The starting design is an antibody Fv modelled against a GrlR family regulatory protein from Achromobacter. Its heavy and light chains sit together over a site made mostly of target loops.

Target sequence: MLNGLWHLVFQVPGDHGGGAVVIDGGKALGGDAACTYIGKITEQDGEVSGELAIRYVNRAFPPLIPQLPNYTVVVIGRLDGKSLKLVGTLPGVPGAPEISITGTKHTDL

Starting design: VH: EVQLVESGGVVVQPGGSLRLSCAASGFTIDKSTLSWVRQAPGKGLEWVSLIITKIDLTYYADSVKGRFTISRDNSKNSLYLQMSSLRAEDTALYYCASNGSGSEEKPGFGMDVWGKGTTVTVSS VL: DIQMTQSPSSLSASVGDRVTITCQASQVVDTFLNWYQQKPGKAPKLLIYDASSLYTGVPSRFSGSGSGTDFTFTISSLQPEDIATYYCQQALSPSRTFGPGTKVDIK

A model of the two together, with the target as the first chain:
């Protein structure tokens, strides 16, 4: 079940980061030390899709993608039990690399 | 000592090509954000191009899209600007500038290290 | 691209005067706004980042404020070495657009 509190690990070429997100009824709210995540993530038959608005809010920490404060990530992937495996793309940022996202559910809702 | 040194500026004819170089020392460019900024004689600063070297993400001013290409070579710790289809309005002093060069203080998204520039003149 | 404007285009003031320069963006840039000083014949120098944060080694007479679209740069007491052109630059968009600059002279 997609609803729950998720720990996320993000990977880009040469770096990685982590965050947390709550997914409830297709709504996703979360963040990390630097950024907030707001959007929608839904699941059907183990197939996950969605989009998140990423906003750089805490200037004491660098964002995962340097010098890019606000962007949208479109995610596609799979839910398998308490595991998420997603690929994120940045449609508003031509040439941006894919983001590899893995998630582990910490808590059901 | 953190330093950027531009080179390659010369007089070229309209329609010509030219490659500018920017050698970095005192830091490695692979974790930096680097820009080319130009200044035409008697005019203000104009941002030209930016590369986020960690992820090879590049951006260009509309005035140079399709004609200029920013690139880097980590083994030479150098940034490049390949210019083609040069026009009279490309005449300027070209600066190399960086963010994330390992200074004592974080400059946010500001460009805190600048070279002295290299002059490109496009003239018949 | 985000367009940047500055006012005034130039000014003259006496040593010790308070100098104020304004900068406007054509769309919201939050606090992603930098100020640079360029002295004649020299490369630009970062003074202010993130709208109001003073860069290392910059004298405290320099300050910045604002958010959104409207920004202010202030020199609290103008000094002879402050003769320069001052530029704002938005840093929200990757196209790091500069303002047209404000030339500051001493009377």
């Amino acid at each position: 079940m997609l609803n729950g509190l998720w720990h996320l690990v993000f990977q880009v070429p040469g770096d990685h980061g982590g965050g947390a997100v709550v997914i409830d009824g297709g709504k996703a709210l979360g963040g990390d030390a630097a950024c907030t995540y707001i959007g929608k993530i839904t699941e059907q038959d183990g197939e996950v899709s969605g989009e998140l608005a990423i906003r750089y809010v805490n200037r004491a920490f660098p964002p995962l993608i340097p010098q890019l404060p606000n962007y949208t990530v479109v995610v596609i992937g799979r839910l398998d039990g308490k595991s998420l495996k997603l690929v994120g793309t940045l449609p508003g940022v031509p040439g941006a690399p894919e983001i590899s996202i893995t998630g582990t559910k910490h808590t059901d809702l | 000592e953190v330093q950027l040194v531009e080179s390659g500026g010369v007089v070229v004819q309209p329609g010509g090509s030219l490659r500018l170089s920017c050698a970095a020392s005192g830091f490695t460019i692979d974790k930096s954000t680097l820009s080319w900024v130009r200044q035409a004689p008697g005019k203000g600063l104009e941002w030209v191009s930016l590369i986020i070297t960690k992820i090879d993400l590049t951006y260009y001013a509309d005035s140079v899209k399709g004609r200029f290409t920013i690139s880097r070579d980590n083994s030479k710790n150098s940034l490049y600007l390949q210019m083609s289809s040069l026009r009279a309005e490309d005449t300027a002093l070209y600066y190399c500038a960086s963010n994330g060069s390992g200074s004592e203080e974080k400059p946010g998204f500001g460009m805190d290290v600048w070279g002295k520039g290299t002059t490109v003149t496009v003239s018949s | 691209d985000i367009q940047m404007t500055q006012s005034p285009s130039s000014l003259s003031a006496s040593v010790g005067d308070r100098v104020t320069i304004t900068c406007q963006a054509s769309q919201v840039v939050d606090t992603f706004l930098n100020w640079y000083q360029q002295k004649p014949g020299k490369a630009p120098k970062l003074l202010i980042y993130d709208a109001s944060s003073l860069y290392t080694g910059v004298p405290s007479r320099f300050s910045g404020s604002g958010s959104g679209t409207d920004f202010t740069f202030t020199i609290s007491s103008l000094q002879p070495e402050d003769i320069a052109t001052y530029y704002c630059q938005q840093a929200l968009s990757p196209s790091r657009t500069f303002g047209p600059g404000t030339k500051v002279d001493i009377k």

Binder residues carry the prefix H: or L: and are numbered sequentially along each chain; unprefixed residues are the target's. The heavy chain covers Ile65, Pro66, Gln67 and a nearby hydrophobic patch, while the light chain meets Tyr56, Arg59 and Pro69. All structures and outcomes here are computed, not measured. Each trial is compared with the incumbent, the best design so far.

The first trial, L:phenylalanine 32 to methionine, is a large predicted loss for binding. The original CDR-L1 ring lies against Tyr56, Arg59 and Pro69, and the variant has no reliable pose. Methionine is also hydrophobic, but probably cannot replace the flat, rigid surface that suits these neighbours.

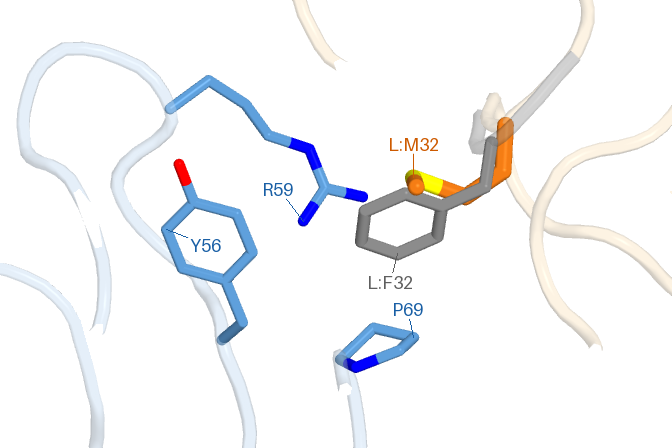
L:phenylalanine 32 to methionine beside Tyr56, Arg59 and Pro69, with the old side chain gray, the new one orange and target residues blue. The close-ups each come from a single predicted structure, whose polar contacts are dashed; some don't hold up in repeat predictions, and the text doesn't count them.

With H:tyrosine 59 to arginine, H:phenylalanine 109 to tyrosine and L:aspartate 50 to asparagine, modelling suggests that the binder loses much of its affinity. Originally H:Tyr59 rests on Val93, H:Phe109 on Tyr56, Gln67 and Pro69, and L:Asp50 forms a salt bridge with Arg59. No dependable pose remains, and the cost cannot be divided among the added charge, added hydroxyl and neutralized acid.

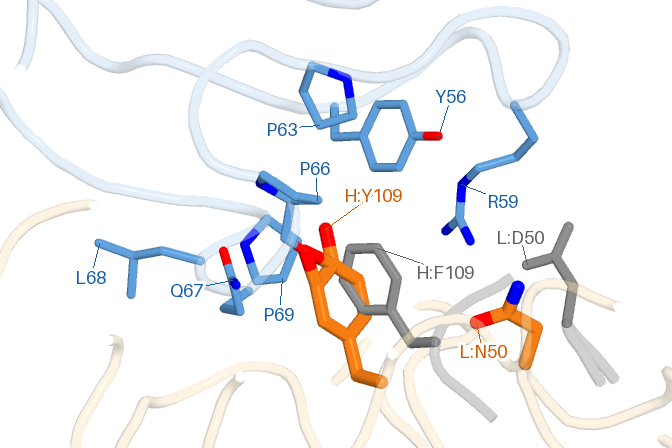
H:phenylalanine 109 to tyrosine and L:aspartate 50 to asparagine, with Tyr56, Arg59, Gln67 and Pro69.

If H:isoleucine 55 is changed to glycine, predicted binding falls sharply. This CDR-H2 isoleucine nestles against Val12, Ile65 and Pro97, and the variant cannot be placed with confidence. Glycine presumably leaves the hydrophobic patch uncovered and may also loosen the binder's loop.

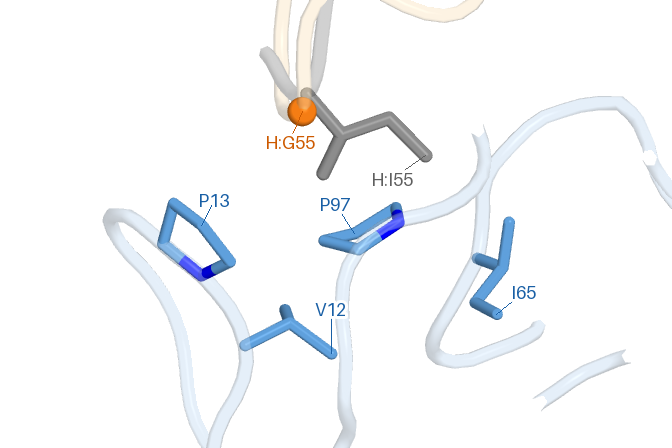
H:isoleucine 55 to glycine, laid onto the earlier design's pose near Val12, Ile65 and Pro97.

Next to the incumbent, the variant with L:aspartate 30 to tyrosine is predicted to bind far worse. The CDR-L1 aspartate pairs with Arg59, whereas the tyrosine variant finds no convincing pose. A bulky, neutral ring seems a poor substitute for an acid beside the target's arginines.

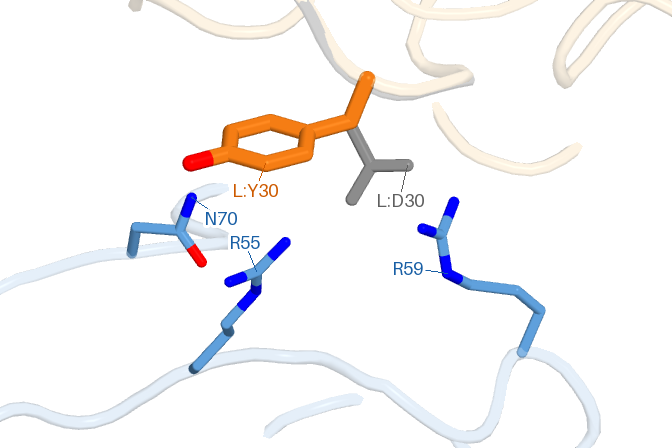
L:aspartate 30 to tyrosine, laid onto the earlier design's pose near Arg55, Arg59 and Asn70.

Evaluating H:isoleucine 52 to leucine suggests poorer binding. The CDR-H2 isoleucine sits against Pro66 and Gln67, but leucine only grazes them. Since the two are isomers, the likely difficulty is shape: leucine branches farther from the backbone.

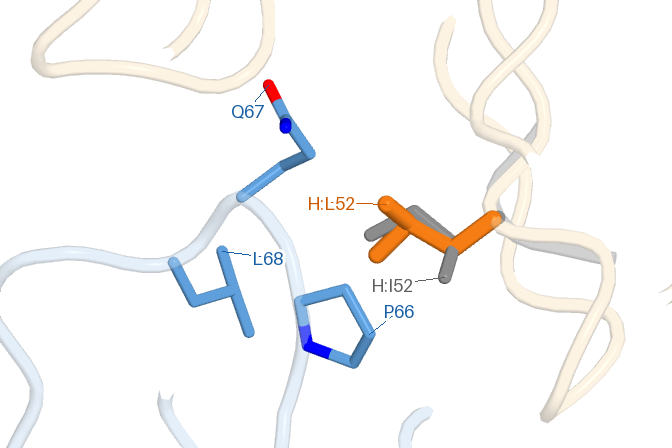
H:isoleucine 52 to leucine beside Pro66, Gln67 and Leu68.

From H:lysine 54 to asparagine, H:asparagine 99 to serine and H:glycine 100 to threonine together, little effect on affinity is expected. H:Asn54 keeps the contact with Pro66 but gives up the salt bridge to Asp15. In CDR-H3, H:Ser99 loses the hydrogen bond to Gln67, while H:Thr100 gains one through its backbone. Losses and gains may offset each other, and the incumbent stays.

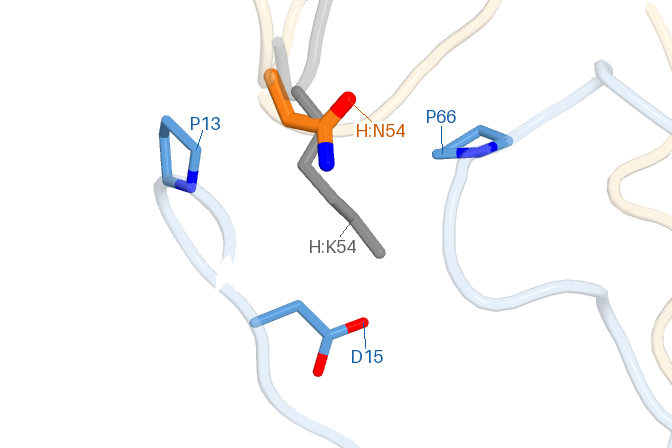
H:lysine 54 to asparagine near Pro13, Asp15 and Pro66.

Combining H:phenylalanine 109 to tryptophan, L:aspartate 30 to glutamine and L:threonine 31 to valine is a large predicted loss. No credible pose emerges. The light-chain edits remove a charge and a hydroxyl that both engage Arg59, and tryptophan may crowd the space beside Tyr56, Gln67 and Pro69. Any of these could be responsible.

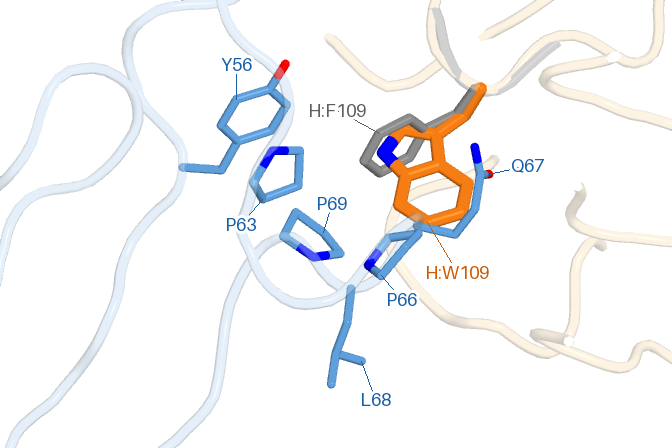
H:phenylalanine 109 to tryptophan, laid onto the earlier design's pose near Tyr56, Gln67 and Pro69.

With H:asparagine 99 to serine, H:glycine 100 to threonine and L:alanine 91 to glycine, modelling suggests a steep drop in affinity. The pose becomes uncertain. The heavy-chain pair, near Gln67, was tolerated alongside H:Asn54, so suspicion falls on L:Gly91, although it is not tested alone. The alanine only brushes Pro69, so contacts explain little; glycine might make CDR-L3 too flexible.

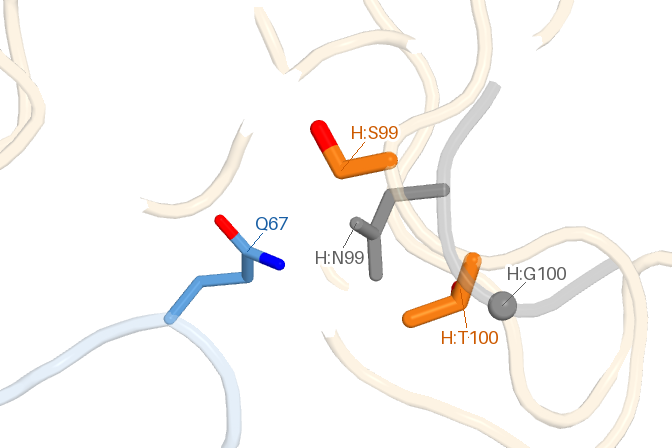
H:asparagine 99 to serine and H:glycine 100 to threonine beside Gln67.

If H:lysine 106 to asparagine, H:phenylalanine 109 to valine and L:leucine 92 to glutamate are applied, predicted binding stays roughly flat. The faint contact of H:Lys106 with Ala60 disappears, and H:Val109 hardly reaches Gln67. L:Glu92 trades packing on Pro69 for a hydrogen bond to Asn70, and L:Asp50 now packs against Arg59. The ring at H:109 is thus dispensable in this combination, perhaps because the new contacts compensate. The edits are not kept.

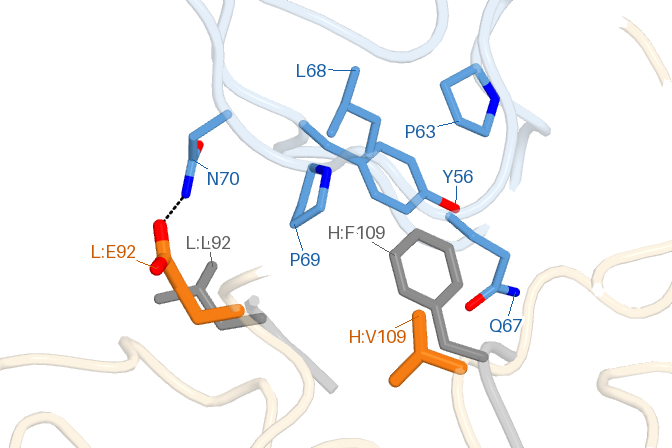
H:phenylalanine 109 to valine and L:leucine 92 to glutamate, with Tyr56, Gln67, Pro69 and Asn70.

Next to the incumbent, the variant with H:isoleucine 52 to alanine is predicted to bind about equally well. Alanine still touches Pro66 but not Gln67, and H:Ile55 picks up contact with Pro66. Leucine's penalty here therefore probably reflects awkward bulk more than lost contact. The isoleucine stays.

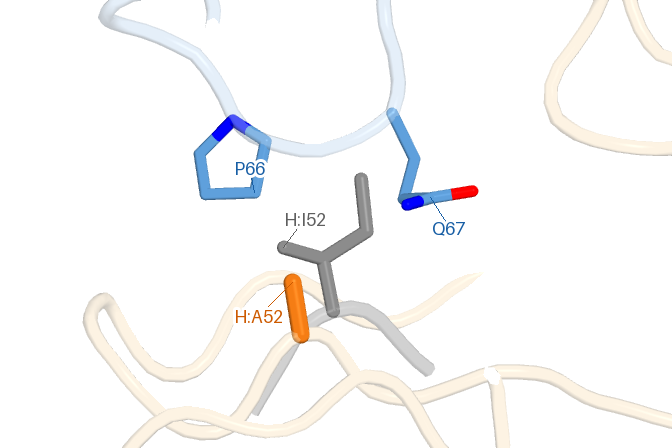
H:isoleucine 52 to alanine beside Pro66 and Gln67.

Evaluating L:leucine 92 to tryptophan suggests better binding. Where the CDR-L3 leucine meets only Pro69, tryptophan spreads across Arg55, Pro69 and Asn70, with a backbone hydrogen bond to Asn70. H:Ile52 and H:Phe109 gain contact with Leu68, while H:Ile55 leaves Pro97. The broad indole probably helps by covering both proline and arginine. This variant becomes the incumbent.

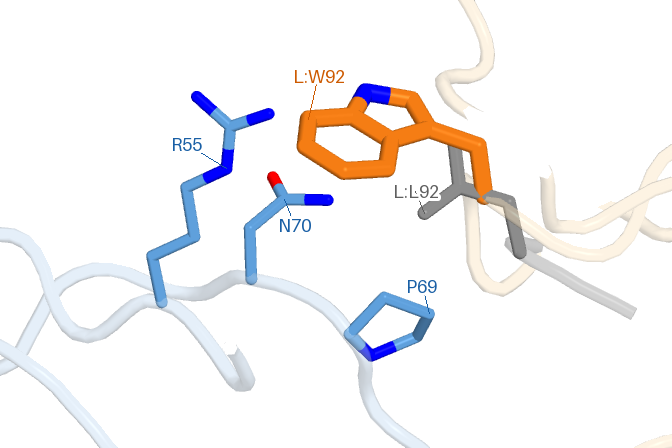
L:leucine 92 to tryptophan against Arg55, Pro69 and Asn70.

The expected effect of L:threonine 31 to aspartate on affinity is beneficial. A hydrogen bond to Arg59 becomes a salt bridge. The added charge complementarity apparently outweighs the lost contacts of H:Leu57 with Val93 and H:Phe109 with Leu68. The edit joins L:Trp92 in the incumbent.

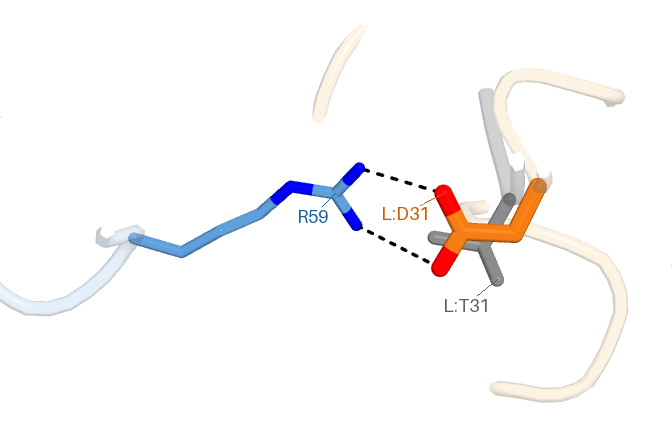
L:threonine 31 to aspartate beside Arg59.

Changing H:threonine 58 to lysine is predicted to be binding-neutral. Both residues merely skim Val93 from CDR-H2, so the new charge has little to act on. The incumbent stands.

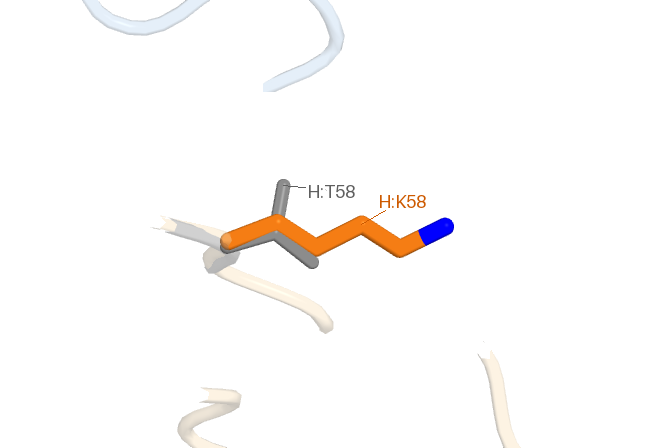
H:threonine 58 to lysine, with no target residue close enough to draw.

With L:serine 53 to asparagine, modelling suggests that the binder retains its affinity. Neither small polar residue makes lasting contact with the target from this CDR-L2 position, and the edit is set aside.

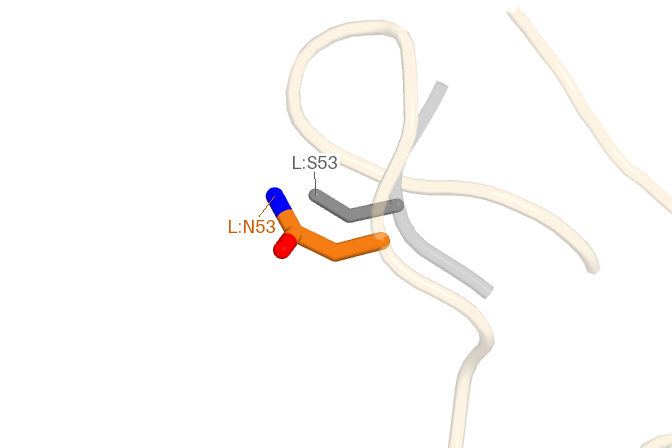
L:serine 53 to asparagine, with no target residue in range.

If H:aspartate 30 is changed to serine, predicted binding holds about level. Unlike L:Asp30, this CDR-H1 acid has no steady target partner, and nor does serine. The incumbent is unchanged.

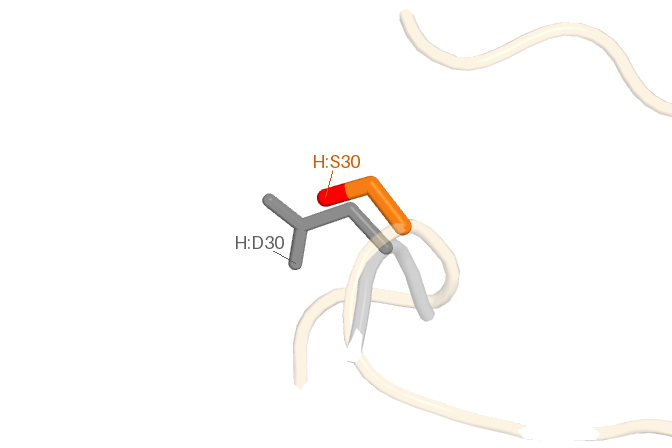
H:aspartate 30 to serine, with no target residue near enough to show.

Next to the incumbent, the variant with H:threonine 58 to lysine, H:aspartate 112 to alanine and L:serine 53 to asparagine is predicted to bind better. H:Lys58 still only skims Val93, the other positions stay clear of the target, and H:Asn99 loses its hydrogen bond to Gln67. The contacts do not explain the gain. Because H:Lys58 and L:Asn53 were each neutral alone, H:Ala112 may be reshaping CDR-H3, or the edits may act jointly. All three are carried forward.

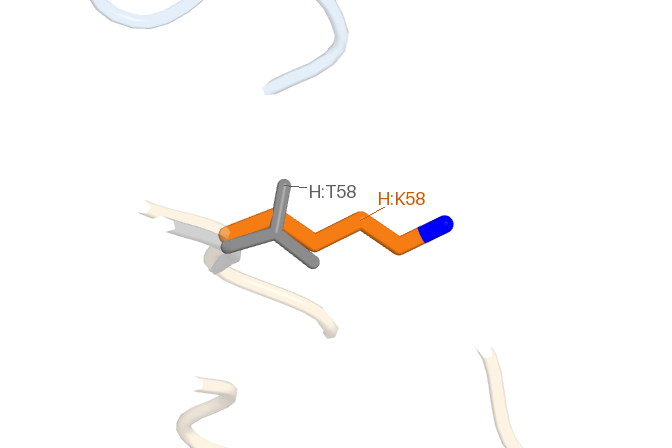
H:threonine 58 to lysine in the combined variant, with no target residue close enough to draw.

This variant is the best overall, with a confidently modelled interface and far better predicted binding than the start. It carries H:Lys58, H:Ala112, L:Asp31, L:Asn53 and L:Trp92.

Final design: VH: EVQLVESGGVVVQPGGSLRLSCAASGFTIDKSTLSWVRQAPGKGLEWVSLIITKIDLKYYADSVKGRFTISRDNSKNSLYLQMSSLRAEDTALYYCASNGSGSEEKPGFGMAVWGKGTTVTVSS VL: DIQMTQSPSSLSASVGDRVTITCQASQVVDDFLNWYQQKPGKAPKLLIYDASNLYTGVPSRFSGSGSGTDFTFTISSLQPEDIATYYCQQAWSPSRTFGPGTKVDIK

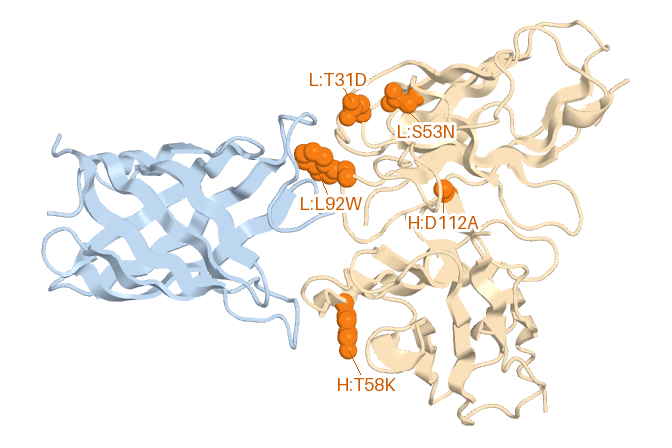
The whole final complex, with the target pale blue, the binder pale orange and side chains that differ from the start as orange spheres.

Against this target, the predictions favor acids and aromatic rings around the arginines. In the final model L:Asp31 and L:Asp50 pair with Arg59, and L:Asp30 pairs with Arg55. L:Phe32 covers Arg59 and Pro69, while L:Trp92 spans Arg55, Pro69 and Asn70. On the heavy chain, they favor a hydrophobic side chain at H:55 against Val12 and Ile65, and isoleucine or alanine at H:52 beside Pro66. Gln67 takes hydrogen bonds from L:Arg96 and the H:Gly108 backbone. H:Lys54 and H:Phe109 also make contacts, but each proves replaceable in one combination.

The predictions argue against methionine at L:32, tyrosine at L:30, glycine at H:55 and leucine at H:52. With less certainty, since these edits come only in groups, they also discourage larger rings at H:109, glycine at L:91, arginine at H:59 and neutralizing L:Asp50.